Designing a minibinder against the Holosalinivirus tail terminator

The target is the tail terminator from Holosalinivirus: MIRPRKALRAELYRVLNEALSVDVVVQRQTESASEELVMIEAPSTPKRGDIKADTGHRIDQTVRIHTRFPKGAADVSRREELASQAIDALDAATIDPTDHRVVHWPREPDEEDPVGYDLDGGDRALDLLLTYRLHTQIKATI

The starting minibinder is: HAEEVEISVRLIVRGDRAKAEVDVKFRGISQSITMRARRGEHDERSFRIRYLRVTIFLRVLDNGDALVIVIIRNARSGRIVIIIFIVRRER

Computed backbone of the complex, before any changes:
């Protein structure tokens, strides 16, 4: 049985790679030369604040929209266009991870707009973080 | 032909106690159970959904960690699915 987080990321890769014209990667595995990149980050477990040790099928999955510009040429509109394309592709798809079921795919992710940062060589990156808060069930052939 | 079973396990550990909520669905029939155990204790439940035998084992280990094992046996095909969850107590 494939672990739910791995199965989820593989399925997101399939959907986004088919729908988008930019590079799609699972986790930041290599230094990328691409100016535009969609990253399927390592998923996390929700914070345990007021629910201690409630572990199971709750997964926070972030998709990072990464755009890279020469110094002084940053274009926020392009980042937003890519984000809309990714959100639309995931909303339109049937997300069907191996060995698992997503009980309810959220229509909108939580968005986080971090401050831009400098890259090697003087380019500037603008990222947008799209976080999906998911519930999964085990789906097994018996 | 593949037949699918859907399983949800929620394991909640508080202090020396654990609660497991297990939902099993197969061919339109659902069964839900709640199991509880304290440190050093275990609980075991078995039931059937159609021709599936479901056995669920809950144990709270001496160190406070909780273990859930779900065993589903298909009496027709002889297939077995085993799902194991371990939740570590917060340090």
């Amino acid at each position: 049985m494939i672990r739910p987080r791995k199965a989820l990321r593989a399925e997101l890769y399939r959907v986004l790679n088919e729908a988008l014209s930019v590079d799609v990667v699972v986790q930041r595995q290599t230094e990328s030369a691409s100016e535009e990149l969609v990253m399927i980050e390592a998923p996390s477990t929700p914070k345990r604040g007021d629910i201690k040790a409630d572990t199971g099928h709750r997964i926070d999955q972030t998709v990072r929209i990464h755009t890279r510009f020469p110094k002084g040429a940053a274009d926020v509109s392009r980042r937003e266009e890519l984000a809309s394309q990714a959100i639309d592709a995931l909303d339109a798809a049937t997300i069907d991870p191996t060995d698992h079921r997503v009980v309810h795919w959220p229509r909108e992710p939580d968005e986080e707009d971090p401050v831009g940062y400098d890259l090697d060589g003087g380019d500037r990156a603008l990222d947008l973080l799209l976080t999906y808060r998911l519930h999964t069930q085990i789906k097994a052939t018996i | 032909h593949a037949e699918e079973v859907e399983i949800s396990v929620r394991l909640i550990v508080r202090g020396d106690r654990a609660k497991a909520e297990v939902d099993v669905k197969f061919r339109g029939i659902s069964q839900s159970i709640t199991m509880r155990a304290r440190r050093g204790e275990h609980d075991e439940r078995s039931f059937r959904i159609r021709y599936l035998r479901v056995t669920i084992f809950l144990r709270v280990l001496d160190n406070g960690d909780a273990l859930v094992i779900v065993i589903i046996r298909n009496a027709r095909s002889g297939r077995i699915v085993i799902i194991i969850f371990i939740v570590r107590r917060e340090r």

All structures and effects described here come from computation, and none from experiment.

What does Ser8Asp, in the binder's first strand, do to the starting design? Prediction: it is expected to make little difference. The start has no reliable placement on the target, whereas the mutant's Asp8 hydrogen-bonds to target His135 and lies against His135 and Gln137. These contacts bring no overall gain, so the start remains the template, the best design so far and the basis of each new mutant.

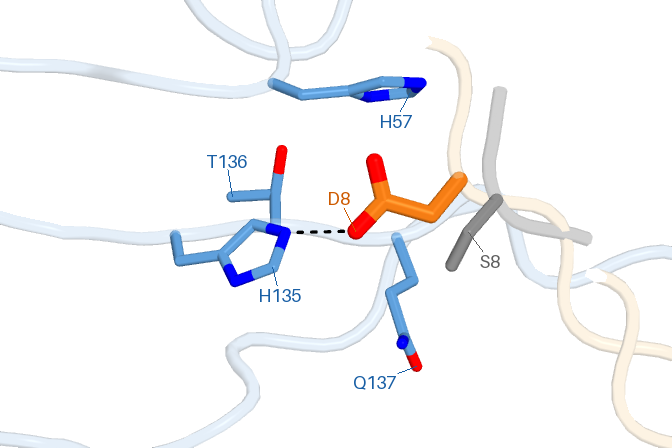
Ser8Asp, with the old side chain in gray, the new one in orange, and target His57, His135, Thr136 and Gln137 in blue. Here and below, any dashes link polar atoms that lie close in one sampled model; the discussion ignores those that don't recur across predictions.

What if Glu4Ala removes a negative charge from the same strand? Prediction: the mutation is predicted to be harmless, but no help either. The binder's position is uncertain with either residue, and the template keeps Glu4.

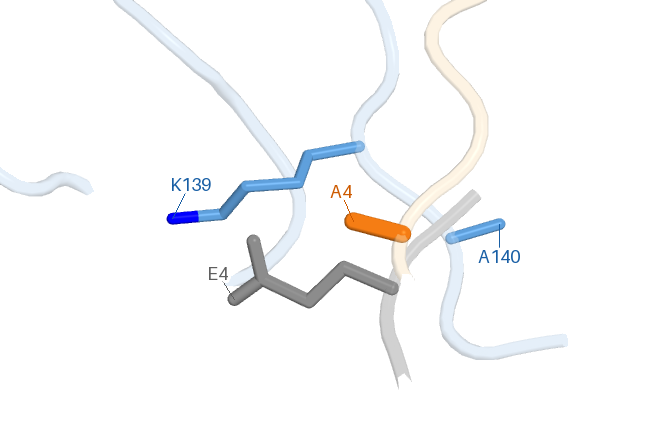
Glu4Ala, shown with target Lys139 and Ala140.

How does Ile83Asp, in the binder's seventh strand, fare? Prediction: it is expected to hurt. Neither version docks convincingly, so contacts cannot say why. Aspartate is charged and generally a poor strand former, which may make it a bad substitute for isoleucine here.

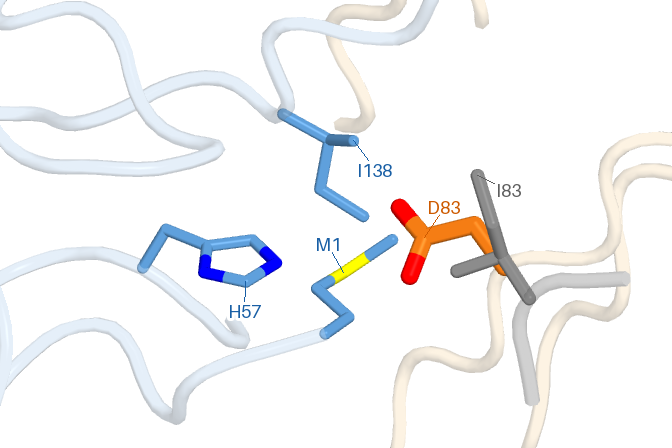
Ile83Asp, shown with target Met1, His57 and Ile138.

What happens with Phe26Leu, in the binder's second strand? Prediction: the modelled interaction gets weaker. Leucine is still hydrophobic, so the loss may reflect its smaller size or missing ring, but there is no dependable model of either complex to confirm this.

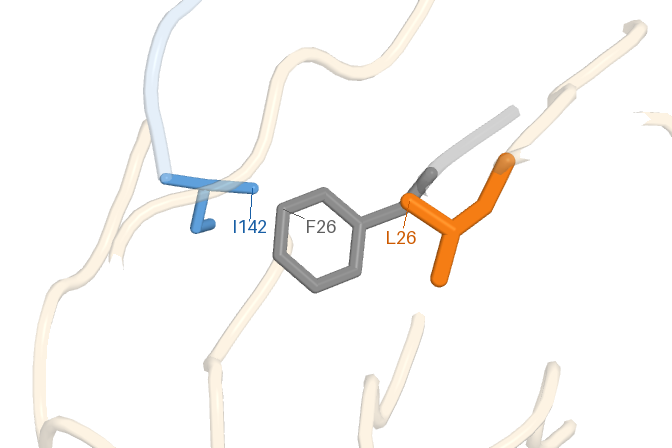
Phe26Leu, shown with target Ile142.

What about Asn74Val, in the binder's sixth strand? Prediction: this mutation is predicted to diminish binding. Valine cannot make the side-chain hydrogen bonds that asparagine can. That is only a possible cause, since the binding geometry is unresolved before and after.

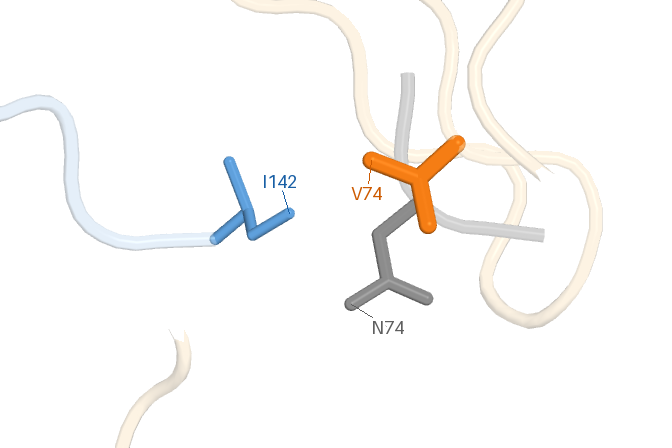
Asn74Val, shown with target Ile142.

What does Ile72Glu, also in the sixth strand, do? Prediction: it is predicted to be harmful. A charge in place of a hydrophobic side chain could disturb local packing, though neither design is placed well enough on the target to tell.

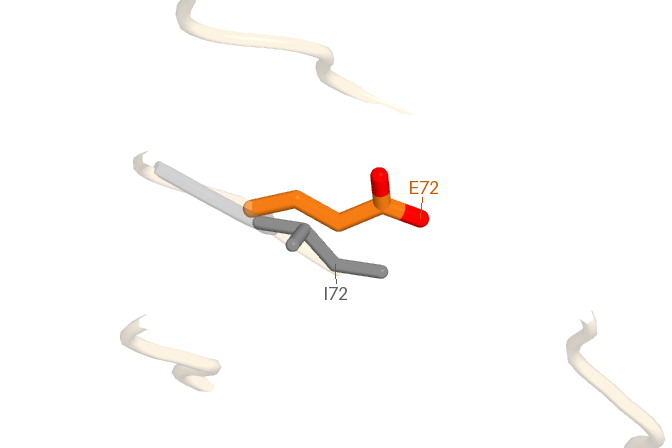
Ile72Glu, with the old binder laid onto the new pose and no target residue near enough to be drawn.

How does the binder respond to Phe85Leu, in its seventh strand? Prediction: the modelled interaction stays about the same. Exchanging the ring for a smaller hydrophobic group leaves the docking as uncertain as before, and Phe85 stays.

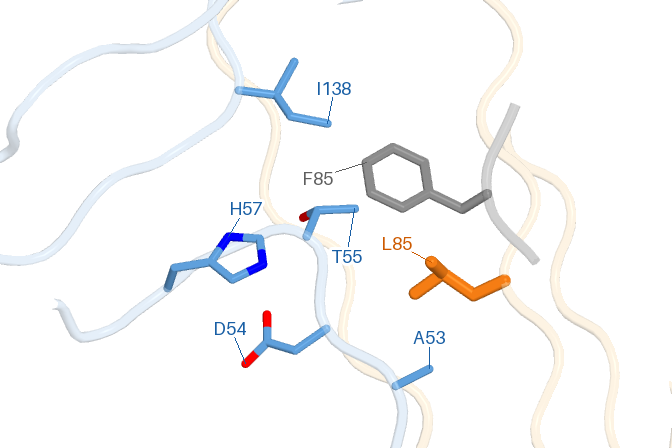
Phe85Leu, shown with target Ala53, Asp54, Thr55, His57 and Ile138.

What follows from Val5Met, back in the first strand? Prediction: the swap is expected to hurt. No trustworthy contacts are available for either design. One inference is that valine, which branches close to the backbone, supports the strand better than long, flexible methionine. The template is still the starting design.

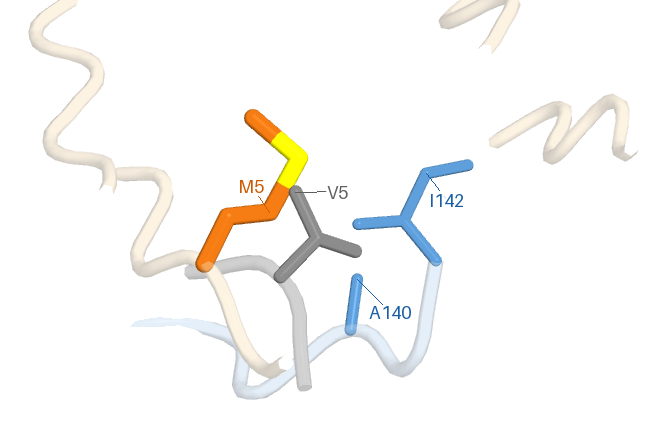
Val5Met, shown with target Ala140 and Ile142.

What does Glu6Phe, one position along, do? Prediction: it is predicted to boost binding greatly. Where the template has no settled position, this mutant docks with Phe6 against target Arg101, Gln137 and Lys139. These residues have polar tips, but their side chains also contain stretches of hydrocarbon, and a broad aromatic ring can plausibly lie across them and interact favorably with the positive charges. Glutamate might look like the natural partner for arginine and lysine, yet the model prefers the ring. Glu6Phe is carried forward as the new template.

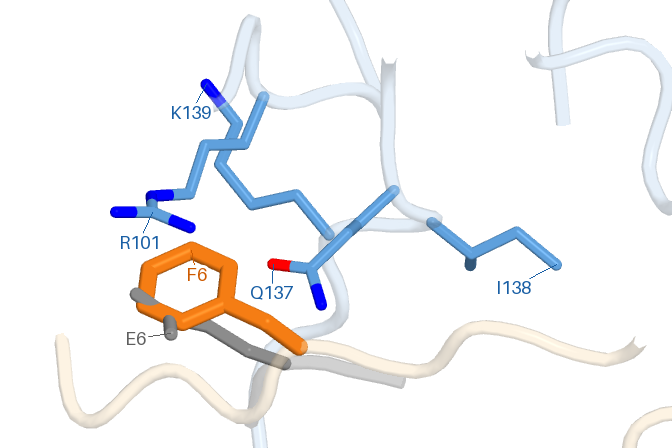
Glu6Phe, shown with target Arg101, Gln137, Ile138 and Lys139.

What does Phe85Leu do on this template? Prediction: it is predicted to be harmless, with no real gain. Phenylalanine and leucine both rest against target Ala53, Asp54 and Thr55, which suggests that this patch does not need an aromatic ring. The template retains Phe85.

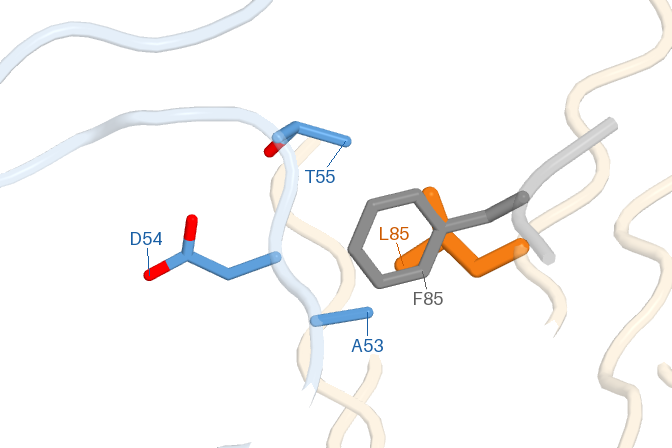
Phe85Leu, shown with target Ala53, Asp54 and Thr55.

What if Phe6Tyr adds a hydroxyl to the ring in the first strand? Prediction: binding is expected to be essentially unchanged. Tyr6 touches target Arg101, Gln137 and Lys139 just as Phe6 does, and its hydroxyl gains no hydrogen bond to the target. The shared ring appears to be what matters, and Phe6 is kept.

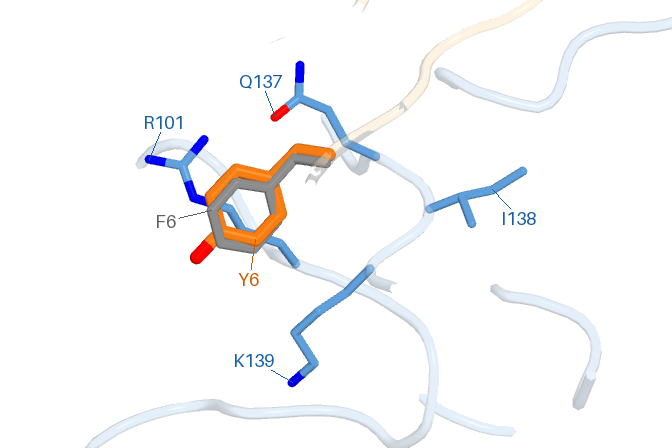
Phe6Tyr, shown with target Arg101, Gln137, Ile138 and Lys139.

And what about Phe6Val at the same position? Prediction: the modelled interaction gets weaker. Val6 still meets target Arg101 and Gln137 but no longer reaches Lys139. Taken with the tyrosine result, this suggests that hydrophobicity is not the whole story, and that the side chain does best when large enough to span the patch.

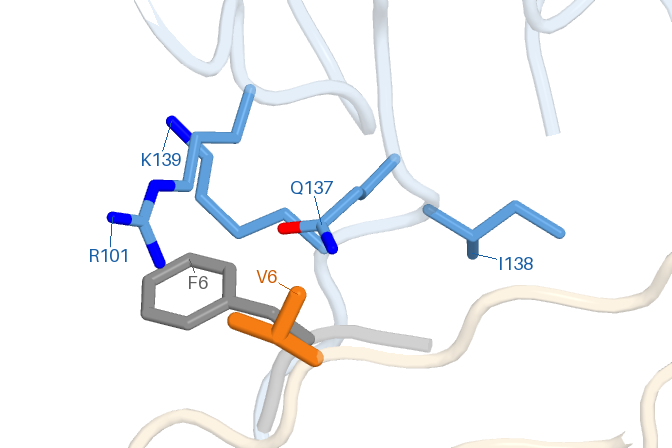
Phe6Val, shown with target Arg101, Gln137, Ile138 and Lys139.

How does Leu52Phe, in the binder's fifth strand, turn out? Prediction: it is predicted to diminish binding. Either residue contacts Ile142 at the end of the target chain, but in the mutant, binder Phe26 loses touch with Ile142, and binder Val5 and Val81 no longer sit against target Ala140. The larger ring may crowd this hydrophobic cluster. Leu52 stays.

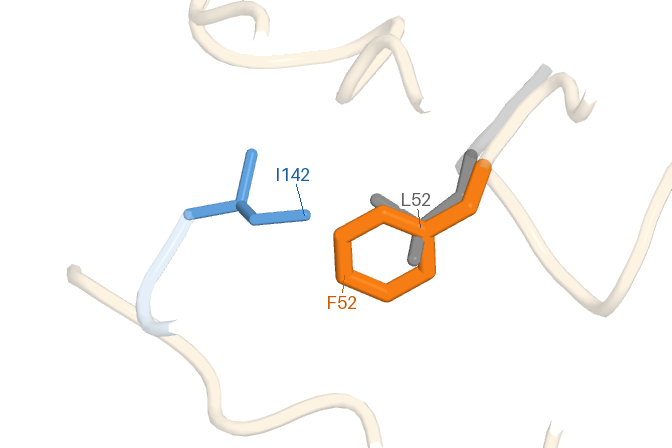
Leu52Phe, shown with target Ile142.

What comes of Leu11Val, farther along the binder's first strand? Prediction: it is expected to help. Leu11 makes backbone-to-backbone hydrogen bonds with target Lys52 and Ala53. Val11 preserves them and also nestles against Ala53. Valine's compact shape and preference for strands probably suit a place where the backbones pair so closely. Leu11Val joins Glu6Phe in the template.

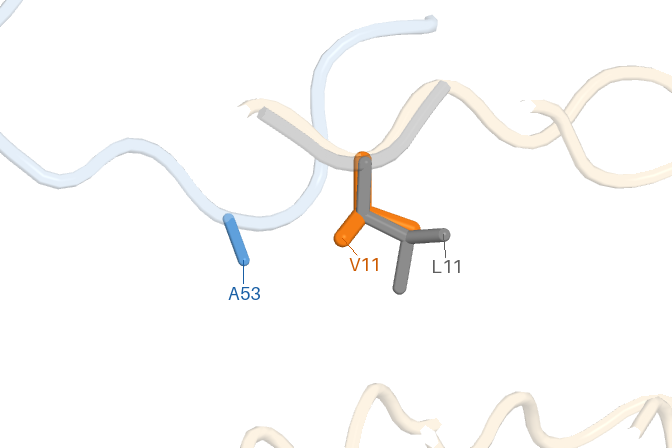
Leu11Val, shown with target Ala53.

What is the effect of Asp23Ala, in the binder's second strand? Prediction: the modelled interaction gets much weaker. Asp23 only grazes target Gln137, and Ala23 has no consistent target contact, so the local change hardly explains so large a loss. Elsewhere, binder Arg10 loses contact with target His57 and binder Val13 loses its backbone hydrogen bond with target Asp50, although binder Phe85 gains contact with target Ile138. Aspartate may help indirectly, by holding the first strand in a favorable arrangement. The template is unchanged.

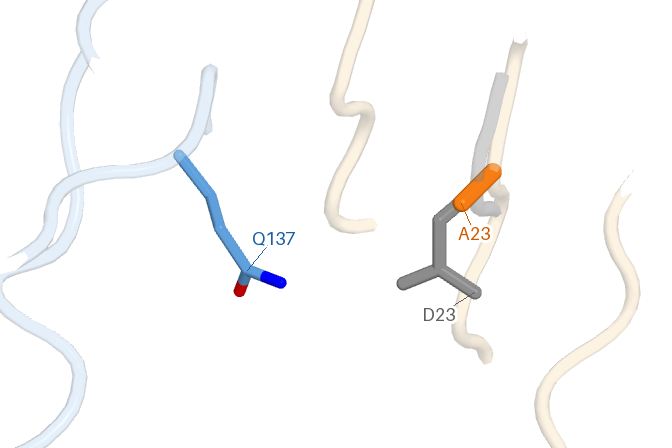
Asp23Ala, shown with target Gln137.

What does Leu52Phe do now that the template carries Val11? Prediction: it is predicted to be very harmful. Phe52 touches target Ile142 as leucine does, and binder Phe85 picks up target Ile138. However, the binder's first strand loses the packing of Val5 on target Ala140, the backbone pairing of Val9 with target Thr55, and the contact of Arg10 with target Ile51. Extra bulk at one end of the interface seems to disturb the fit along its length, and the mutation is dropped.

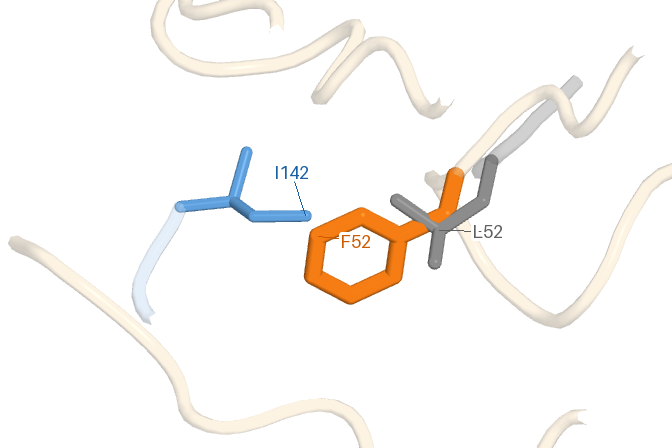
Leu52Phe, shown beside target Ile142.

What happens when Asp23Phe puts a ring in the second strand? Prediction: it is expected to hurt. Phe23 makes fuller contact with target Gln137 than aspartate does, and binder Phe85 gains target Ile138. Yet binder Ser8 loses its hydrogen bond to Gln137, and binder Val9 loses both its packing against target Thr55 and a hydrogen bond from its backbone to that residue. Since small and large nonpolar replacements both do worse, aspartate's charge or polarity may be what counts. The template keeps Asp23.

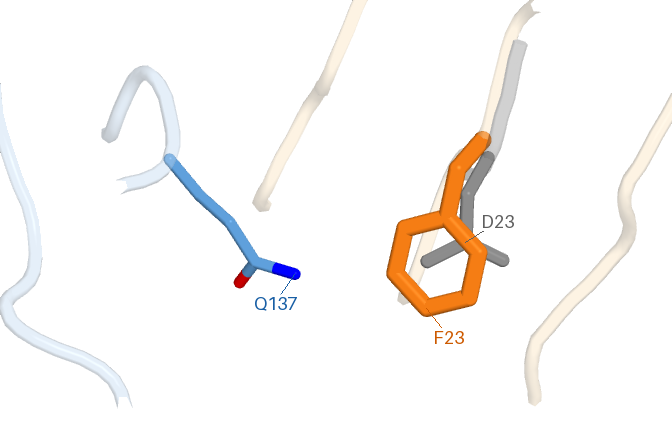
Asp23Phe, shown with target Gln137.

The best design overall is Glu6Phe + Leu11Val, which has a confidently modelled interface and is predicted to bind far better than the start. Its sequence is: HAEEVFISVRVIVRGDRAKAEVDVKFRGISQSITMRARRGEHDERSFRIRYLRVTIFLRVLDNGDALVIVIIRNARSGRIVIIIFIVRRER

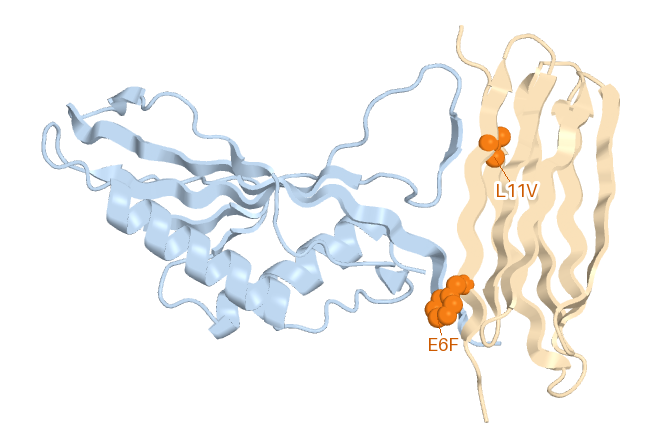
The whole final complex, with the target in pale blue, the binder in pale orange, and the side chains of Glu6Phe + Leu11Val as orange spheres.

For this target, the predictions favor a binder whose first strand pairs, backbone to backbone, with two separate stretches of the target chain. Binder Glu3, just before the strand, and Val5 and Ile7 pair with target Ile142, Ala140 and Ile138. Binder Val9, Val11 and Val13 continue along target Thr55, Ala53, Lys52 and Asp50. On this strand, the favored side chains are an aromatic ring at position 6, either phenylalanine or tyrosine, to cover target Arg101, Gln137 and Lys139, and a compact valine at position 11 against target Ala53.

Around the strand, the model surrounds target Ile142 with the binder's hydrophobic Val5, Phe26, Leu52, Ile72 and Val81, while binder Asn74 and Ser77 hydrogen-bond to its backbone. Binder Ile83 covers target Ile138, and binder position 85 accepts phenylalanine or leucine. Salt bridges join binder Arg14 to target Asp50 and binder Glu90 to target Lys52, though no mutant tests their value.

The predictions argue against shrinking binder position 6 to valine, enlarging Leu52 to phenylalanine, or making Asp23 nonpolar, however little it touches the target. They also disfavor a negative charge at binder position 72 or 83, along with Val5Met, Phe26Leu and Asn74Val, although those results come only from the starting design, whose placement on the target is uncertain.